Biochemist: The site on our target, a MarR family winged helix-turn-helix transcriptional regulator from Brevibacillus, mixes acidic and basic side chains with a few hydrophobic ones. A nanobody has to cover the greasy parts while finding partners for the polar groups it buries.

The target sequence is: MPFPSDVLLAISKRMTDSSWEILQILKSKESLAILDLMALSQLKQSKFSTELARLDGAALIEQQKDPKDNRRIFVSINENGLAIMSYRS

The starting nanobody is: QVQLQESGGGLEQAGDSLRLSCAASGLTISIKSMGWFRQAPGKEREFVAYIRGVDGSTYYTNSVKGRFTISRDNAKNTVYLQMNSLKPEDTAVYYCARKLGTEDYRSVEGYYYWGQGTQVTVSS

Computed backbone of the complex, before any changes:
């Protein structure tokens, strides 16, 4: 179940344009390897890492190791990430 | 620790119906993309059905369209394959799988977690 609407609203006020753009990419693609997500975001590594940590800390995404290659990580939008998209002003 | 376990396979006659289940653990299936594949003896694993995680859209290989339905029950953390109007050519081991990344949903290469499979046999 996603967070209550008042929690999603509060989180949405802390989102940046870059956070919203990363979530939009993940909504469109469902899941991506981290390097592919960074390339599509067009963000430099330091900014991308900061924004990804923001999304992860807000519990809007999940990360999953590739079982075939433990150095590769996939990022996926979760229920909260999908639900918060309607709060973008 | 992601585990997928298929069940519900069996011996059926042509025209019968059967529902397969794929119970997930270590993974919450809500809004996640999942697929069903099958493998007949001596053949490659082939795509059967796919559910797109974020919007629930469903896609099928041509030979099963109108007969098979993929669905999920988030409360039971389970994906289903409803198979109606079974034909002998549906005989195979059926696998459920978790899709990650951007590979085509019909390609096994985009699926990173697989169940052990459940046998479906359809006699004429």
């Amino acid at each position: 179940m996603p967070f209550p609407s008042d929690v999603l609203l509060a989180i949405s006020k802390r989102m940046t344009d870059s956070s919203w753009e990363i979530l939009q990419i993940l909504k469109s693609k469902e899941s991506l390897a981290i390097l592919d997500l960074m390339a599509l975001s067009q963000l430099k590594q330091s900014k991308f890492s900061t924004e990804l940590a923001r999304l992860d800390g807000a519990a809007l995404i999940e990360q999953q190791k590739d079982p075939k290659d433990n150095r590769r990580i996939f990022v996926s939008i979760n229920e909260n990430g999908l639900a918060i998209m309607s709060y973008r002003s | 620790q992601v585990q997928l376990q298929e069940s519900g396979g069996g011996l059926e006659q042509a025209g019968d119906s059967l529902r397969l289940s794929c119970a997930a653990s270590g993974l919450t299936i809500s809004i996640k993309s999942m697929g069903w594949f099958r493998q007949a003896p001596g053949k490659e694993r082939e795509f059967v059905a796919y559910i797109r995680g974020v919007d629930g859209s469903t896609y099928y290989t041509n030979s099963v369209k109108g007969r098979f339905t993929i669905s999920r029950d988030n409360a039971k953390n389970t994906v289903y394959l409803q198979m109606n109007s079974l034909k002998p050519e549906d005989t195979a081991v059926y696998y459920c799988a978790r899709k990650l990344g951007t590979e085509d949903y019909r390609s096994v290469e985009g699926y990173y977690y697989w169940g052990q499979g459940t046998q479906v046999t359809v006699s004429s």

Structural biologist: Every structure and outcome here is a computed prediction, and none has been checked by experiment. Numbering runs sequentially along each chain, without an antibody scheme. Each round edits the nanobody and is compared with the working design, the best so far.

Biochemist: What comes of G101→H + Y111→F in CDR3?

Structural biologist: A large predicted loss. Binder G101 makes a backbone hydrogen bond to target S31, while Y111 only grazes target K68. The variant has no reliable placement on the target. Histidine may crowd the close backbone approach that glycine allows, though the edits aren't separated. The starting sequence remains the working design.

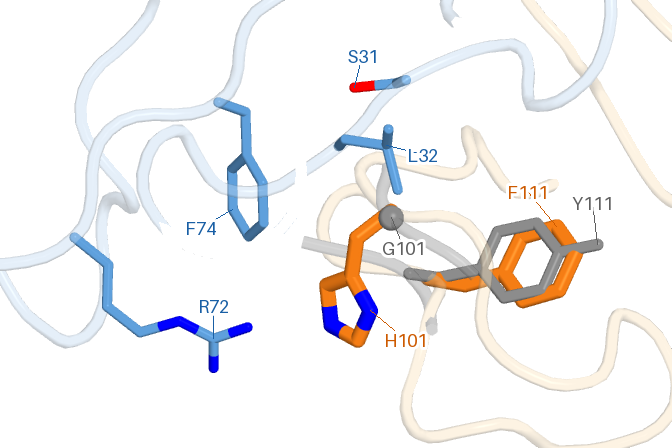
G101→H + Y111→F near target S31, L32, R72 and F74, with old side chains gray, new ones orange and target residues blue. The close-ups each come from a single predicted structure, whose polar contacts are dashed; the text counts only contacts that most of the models share.

Biochemist: And S33→N in CDR1 + V54→Y in CDR2?

Structural biologist: That is expected to be a weaker binder, and is dropped. Both original residues meet target E30, serine through a hydrogen bond and valine by resting against it. Larger side chains may fit poorly there, but the predicted complex is too uncertain to tell.

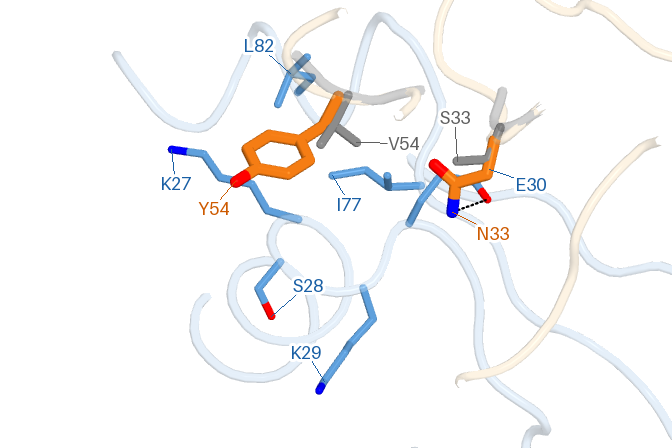
S33→N + V54→Y, with target K27, S28, K29, E30, I77 and L82.

Biochemist: How about I31→F in CDR1 + D55→S + G56→D + S57→T in CDR2?

Structural biologist: The set is predicted to be harmful, so it goes. Binder I31 nestles against target I77, N78, E79 and L82, whereas phenylalanine reaches only E79 and L82. Binder S30 loses its hydrogen bond to E79, and the backbone bond to target S31 shifts from binder G101 to L100. The CDR2 positions make no lasting contact before or after, so I suspect the ring sits badly.

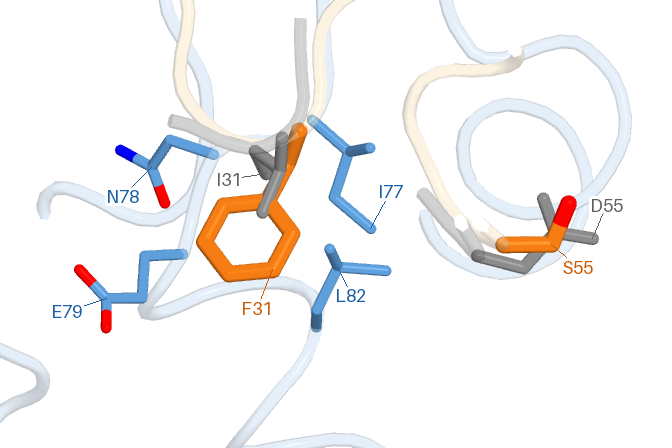
I31→F and D55→S, with target I77, N78, E79 and L82.

Biochemist: What about S33→N + Y112→K, the latter in CDR3?

Structural biologist: A predicted loss, and neither stays. Binder N33 still hydrogen-bonds to target E30. Binder Y112 lies across target D66, P67, K68 and F74 and hydrogen-bonds to R72; lysine keeps only P67 and F74 and brings a positive charge near R72. Some hydrogen bonds rearrange elsewhere, and binder K32 loses its salt bridge to target E62.

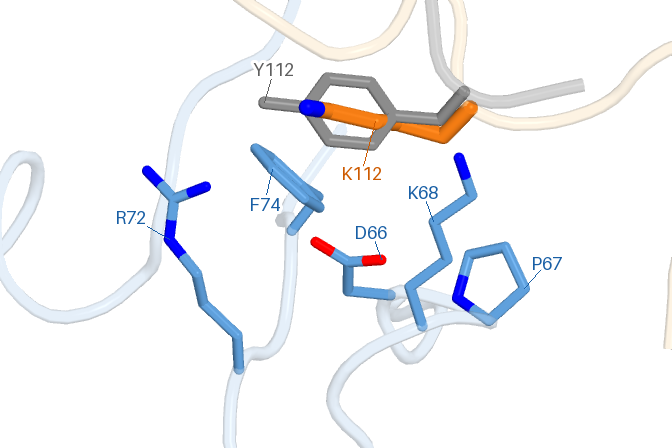
Y112→K, with target D66, P67, K68, R72 and F74.

Biochemist: What does I31→N + Y112→V do?

Structural biologist: It is expected to hurt, leaving the working design unchanged. Binder N31 gains a hydrogen bond to the backbone of target I77. Valine, however, has no hydroxyl for target R72 and no longer reaches K68, and binder R52 loses its bond to the target S28 backbone. Those losses may outweigh the new bond.

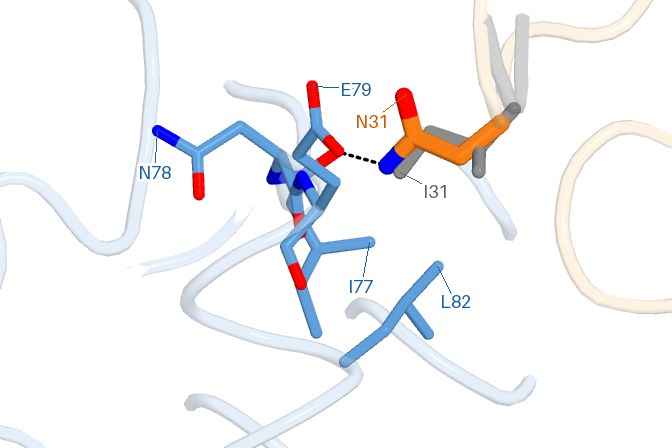
I31→N, with target I77, N78, E79 and L82.

Biochemist: And I31→T + Y112→R?

Structural biologist: This is a predicted gain, and becomes the working design. Binder T31 hydrogen-bonds to the target I77 backbone while staying against N78, E79 and L82, plausibly because threonine combines a hydroxyl with a branched shape like isoleucine's. Binder R112 gives up target K68 and F74 and sits near the like-charged R72, but forms a salt bridge with D66, which lysine did not. Either edit could account for the gain.

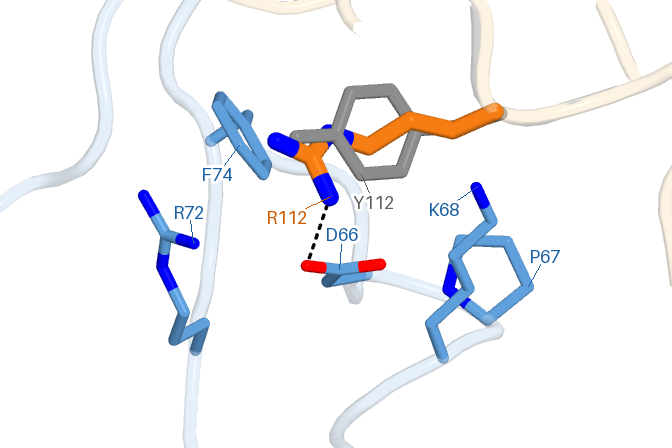
Y112→R, with target D66, P67, K68, R72 and F74.

Biochemist: Now R52→N in CDR2 + R98→L + T102→D + R112→Y in CDR3?

Structural biologist: Together they are expected to help, and all are carried forward. Binder N52 replaces arginine's salt bridge to target E30 with a hydrogen bond, losing the bond to the S28 backbone. The restored Y112 trades the target D66 salt bridge for contact with F74 and a hydrogen bond to R72. Binder L98 gives up a hydrogen bond to target S76, and D102 keeps target L32 but leaves K29 and sits near the like-charged D36. Relieving the repulsion at R72 may matter, but no edit can be credited alone.

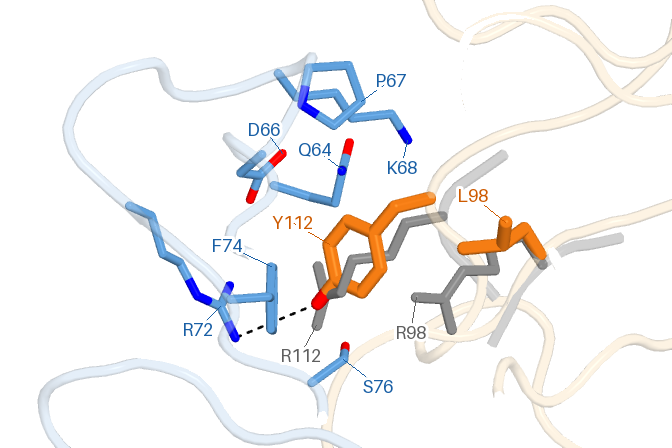
R112→Y and R98→L, with target Q64, D66, P67, K68, R72, F74 and S76.

Biochemist: How does S30→I + N52→Y + V54→E + Y113→D fare, spanning all the CDRs?

Structural biologist: It is expected to be a much weaker binder, with no dependable docking, and is discarded. In the working design, binder S30 hydrogen-bonds to target E79, N52 to E30, and Y113 to the K65 backbone while leaning on P67. The edits replace all those side chains and could put an acid beside target E30, so several causes are plausible.

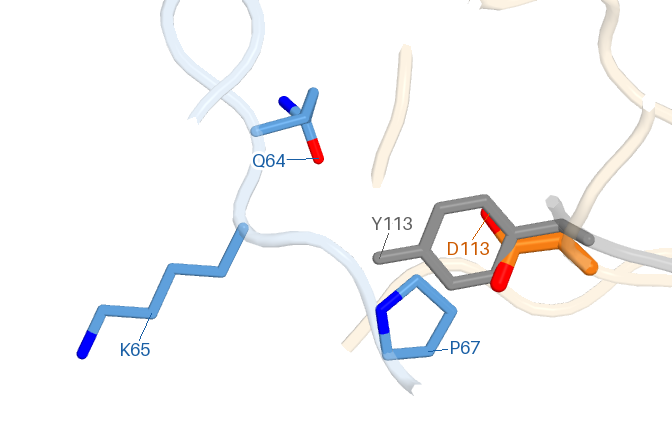
Y113→D laid onto the working design's pose, with target Q64, K65 and P67.

Biochemist: And S30→W + T31→R + S33→Y + Y112→R?

Structural biologist: A large predicted loss, so none is kept. The prediction can't settle on a complex. The small CDR1 residues that hydrogen-bond to target E79, I77 and E30 all become bulky, which probably crowds the loop. Arginine at binder 112 was part of an earlier gain, making it a less likely culprit.

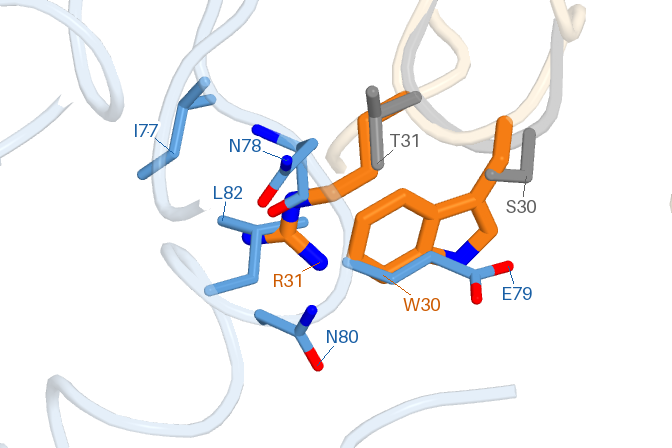
T31→R and S30→W laid onto the working design's pose, with target I77, N78, E79, N80 and L82.

Biochemist: What about M34→F alone, in CDR1?

Structural biologist: It is predicted to be helpful and joins the working design. Neither side chain makes lasting contact with the target, so the contacts don't explain it. This position usually points into a nanobody's core, where phenylalanine might brace the loop, but that is conjecture.

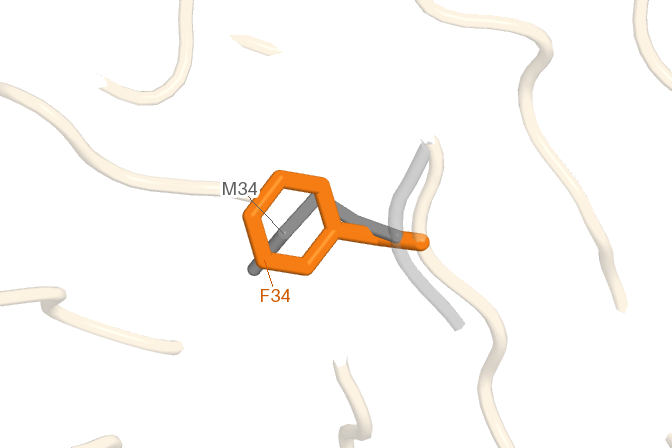
M34→F, with no target residue close enough to be drawn.

Biochemist: Then L27→N + S30→N + T31→V in CDR1 + L100→H in CDR3?

Structural biologist: They are expected to hurt badly and are set aside. No trustworthy binding geometry emerges. Binder L27 only brushes target Q64, but S30 bonds to E79 and L100 rests on Q64 and F74. Valine mimics threonine's shape without the hydroxyl for target I77, and histidine is a more polar neighbour for F74; either could contribute.

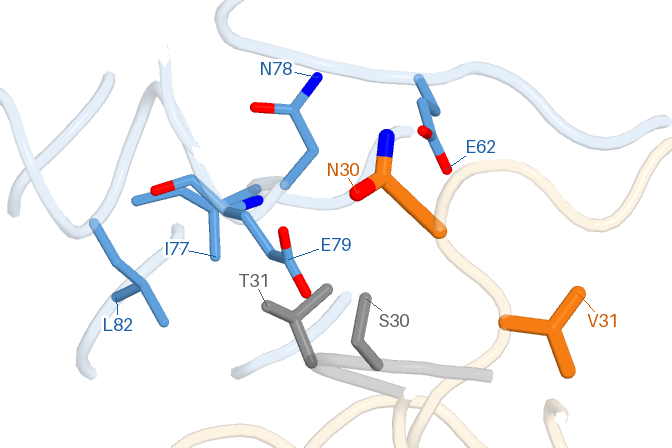
S30→N and T31→V laid onto the working design's pose, with target E62, I77, N78, E79 and L82.

Biochemist: What happens with S30→Y + T31→G?

Structural biologist: The pair is predicted to be very harmful and is not kept. Binder Y30 lies against target E79 and L82 but lacks serine's hydrogen bond to E79. Binder G31 loses the bond to the target I77 backbone and merely skims I77 and L82. The added aromatic surface apparently can't replace those bonds and threonine's fit.

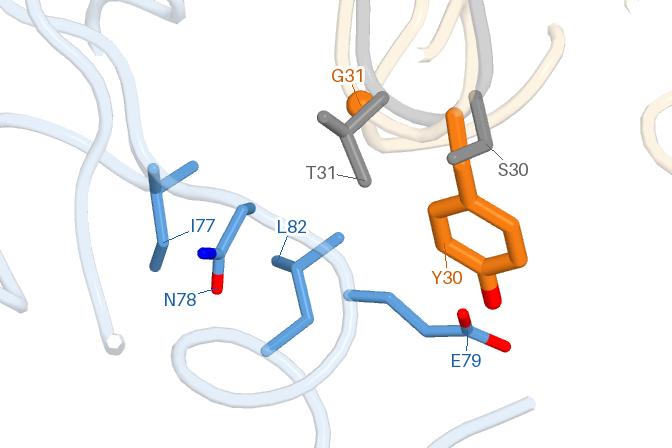
S30→Y + T31→G, with target I77, N78, E79 and L82.

Biochemist: And T31→I + V54→S?

Structural biologist: Expect a much weaker binder; the working design stands. Binder I31 touches target I77, N78 and L82 but cannot make the side-chain hydrogen bond. Binder V54 now rests on target E30 and L82, whereas serine leaves both and hardly reaches K27. Binder K32 also slips off target S76. This suggests that the hydroxyl belongs at 31 and the hydrocarbon at 54, though their shares are unknown.

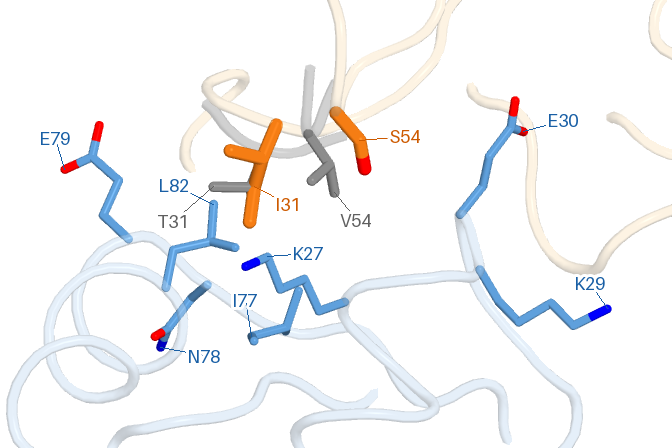
T31→I + V54→S, with target K27, K29, E30, I77, N78, E79 and L82.

Biochemist: How about T31→Y + L100→E + G101→I + Y113→L?

Structural biologist: That gives a large predicted loss and no credible complex, so it is dropped. Bulk arrives where binder T31 and G101 bond to the target backbone, a charge replaces the leucine against target F74, and binder 113 loses its hydroxyl for the target K65 backbone. Any of these might be responsible.

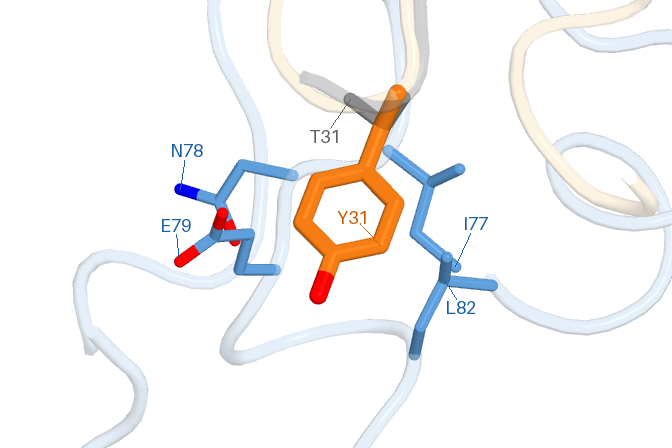
T31→Y laid onto the working design's pose, with target I77, N78, E79 and L82.

Biochemist: What of Y50→G + V54→D in CDR2?

Structural biologist: They are expected to hurt severely, and neither stays. The variant's placement is uncertain, so I can only reason from the working design. Glycine removes binder Y50's hydrogen bond to target E30, while aspartate would put a negative charge beside that glutamate and the hydrophobic L82.

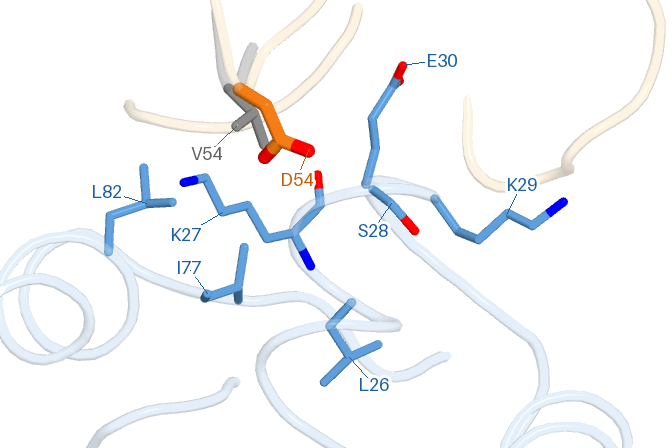
V54→D laid onto the working design's pose, with target L26, K27, S28, K29, E30, I77 and L82.

Biochemist: And G101→N + D102→N + Y112→H + Y113→R?

Structural biologist: A large predicted loss, without a convincing bound arrangement, so it is discarded. Neutralizing binder D102 should ease repulsion from target D36. But the set also replaces the glycine paired with target S31 and both tyrosines around target P67, which may mask any benefit.

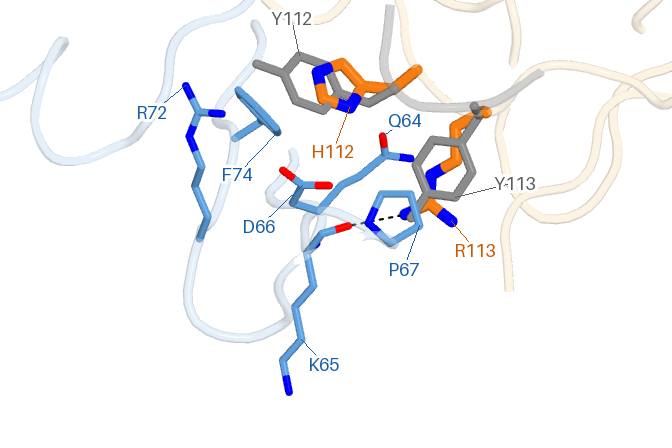
Y112→H and Y113→R, with target Q64, K65, D66, P67, R72 and F74.

Biochemist: Which design comes out best overall?

Structural biologist: The working design from round ten, carrying I31→T + M34→F + R52→N + R98→L + T102→D. It is expected to be a much stronger binder than the start, and its interface is predicted with confidence.

Its sequence is: QVQLQESGGGLEQAGDSLRLSCAASGLTISTKSFGWFRQAPGKEREFVAYINGVDGSTYYTNSVKGRFTISRDNAKNTVYLQMNSLKPEDTAVYYCALKLGDEDYRSVEGYYYWGQGTQVTVSS

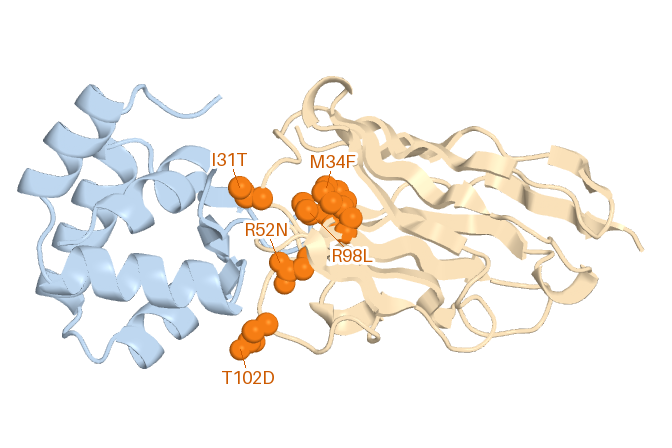
The whole final complex, with the target pale blue, the binder pale orange and side chains that differ from the start as orange spheres.

Biochemist: So what does this target want from a binder?

Structural biologist: The predictions favor compact polar residues in CDR1: serine at 30 for target E79 and threonine at 31 for the I77 backbone, with lysine at 32 pairing with target E62. They favor hydrogen-bond donors around target E30, supplied by binder S33, Y50 and N52, and a small hydrophobic valine at 54 against target E30 and L82. In CDR3, the preferred arrangement has leucine at 100 on target F74, glycine at 101 against the S31 backbone, and tyrosines at 112 and 113 that cover P67 while bonding to R72 and the K65 backbone. Phenylalanine at binder 34 is favored without touching the target.

They disfavor designs with bulk at binder 30, 31 or 101, an acid at 54, or lost hydrogen bonds at 30 and 31. Most edits came in groups, so these preferences are inferences, and only M34→F is assessed alone.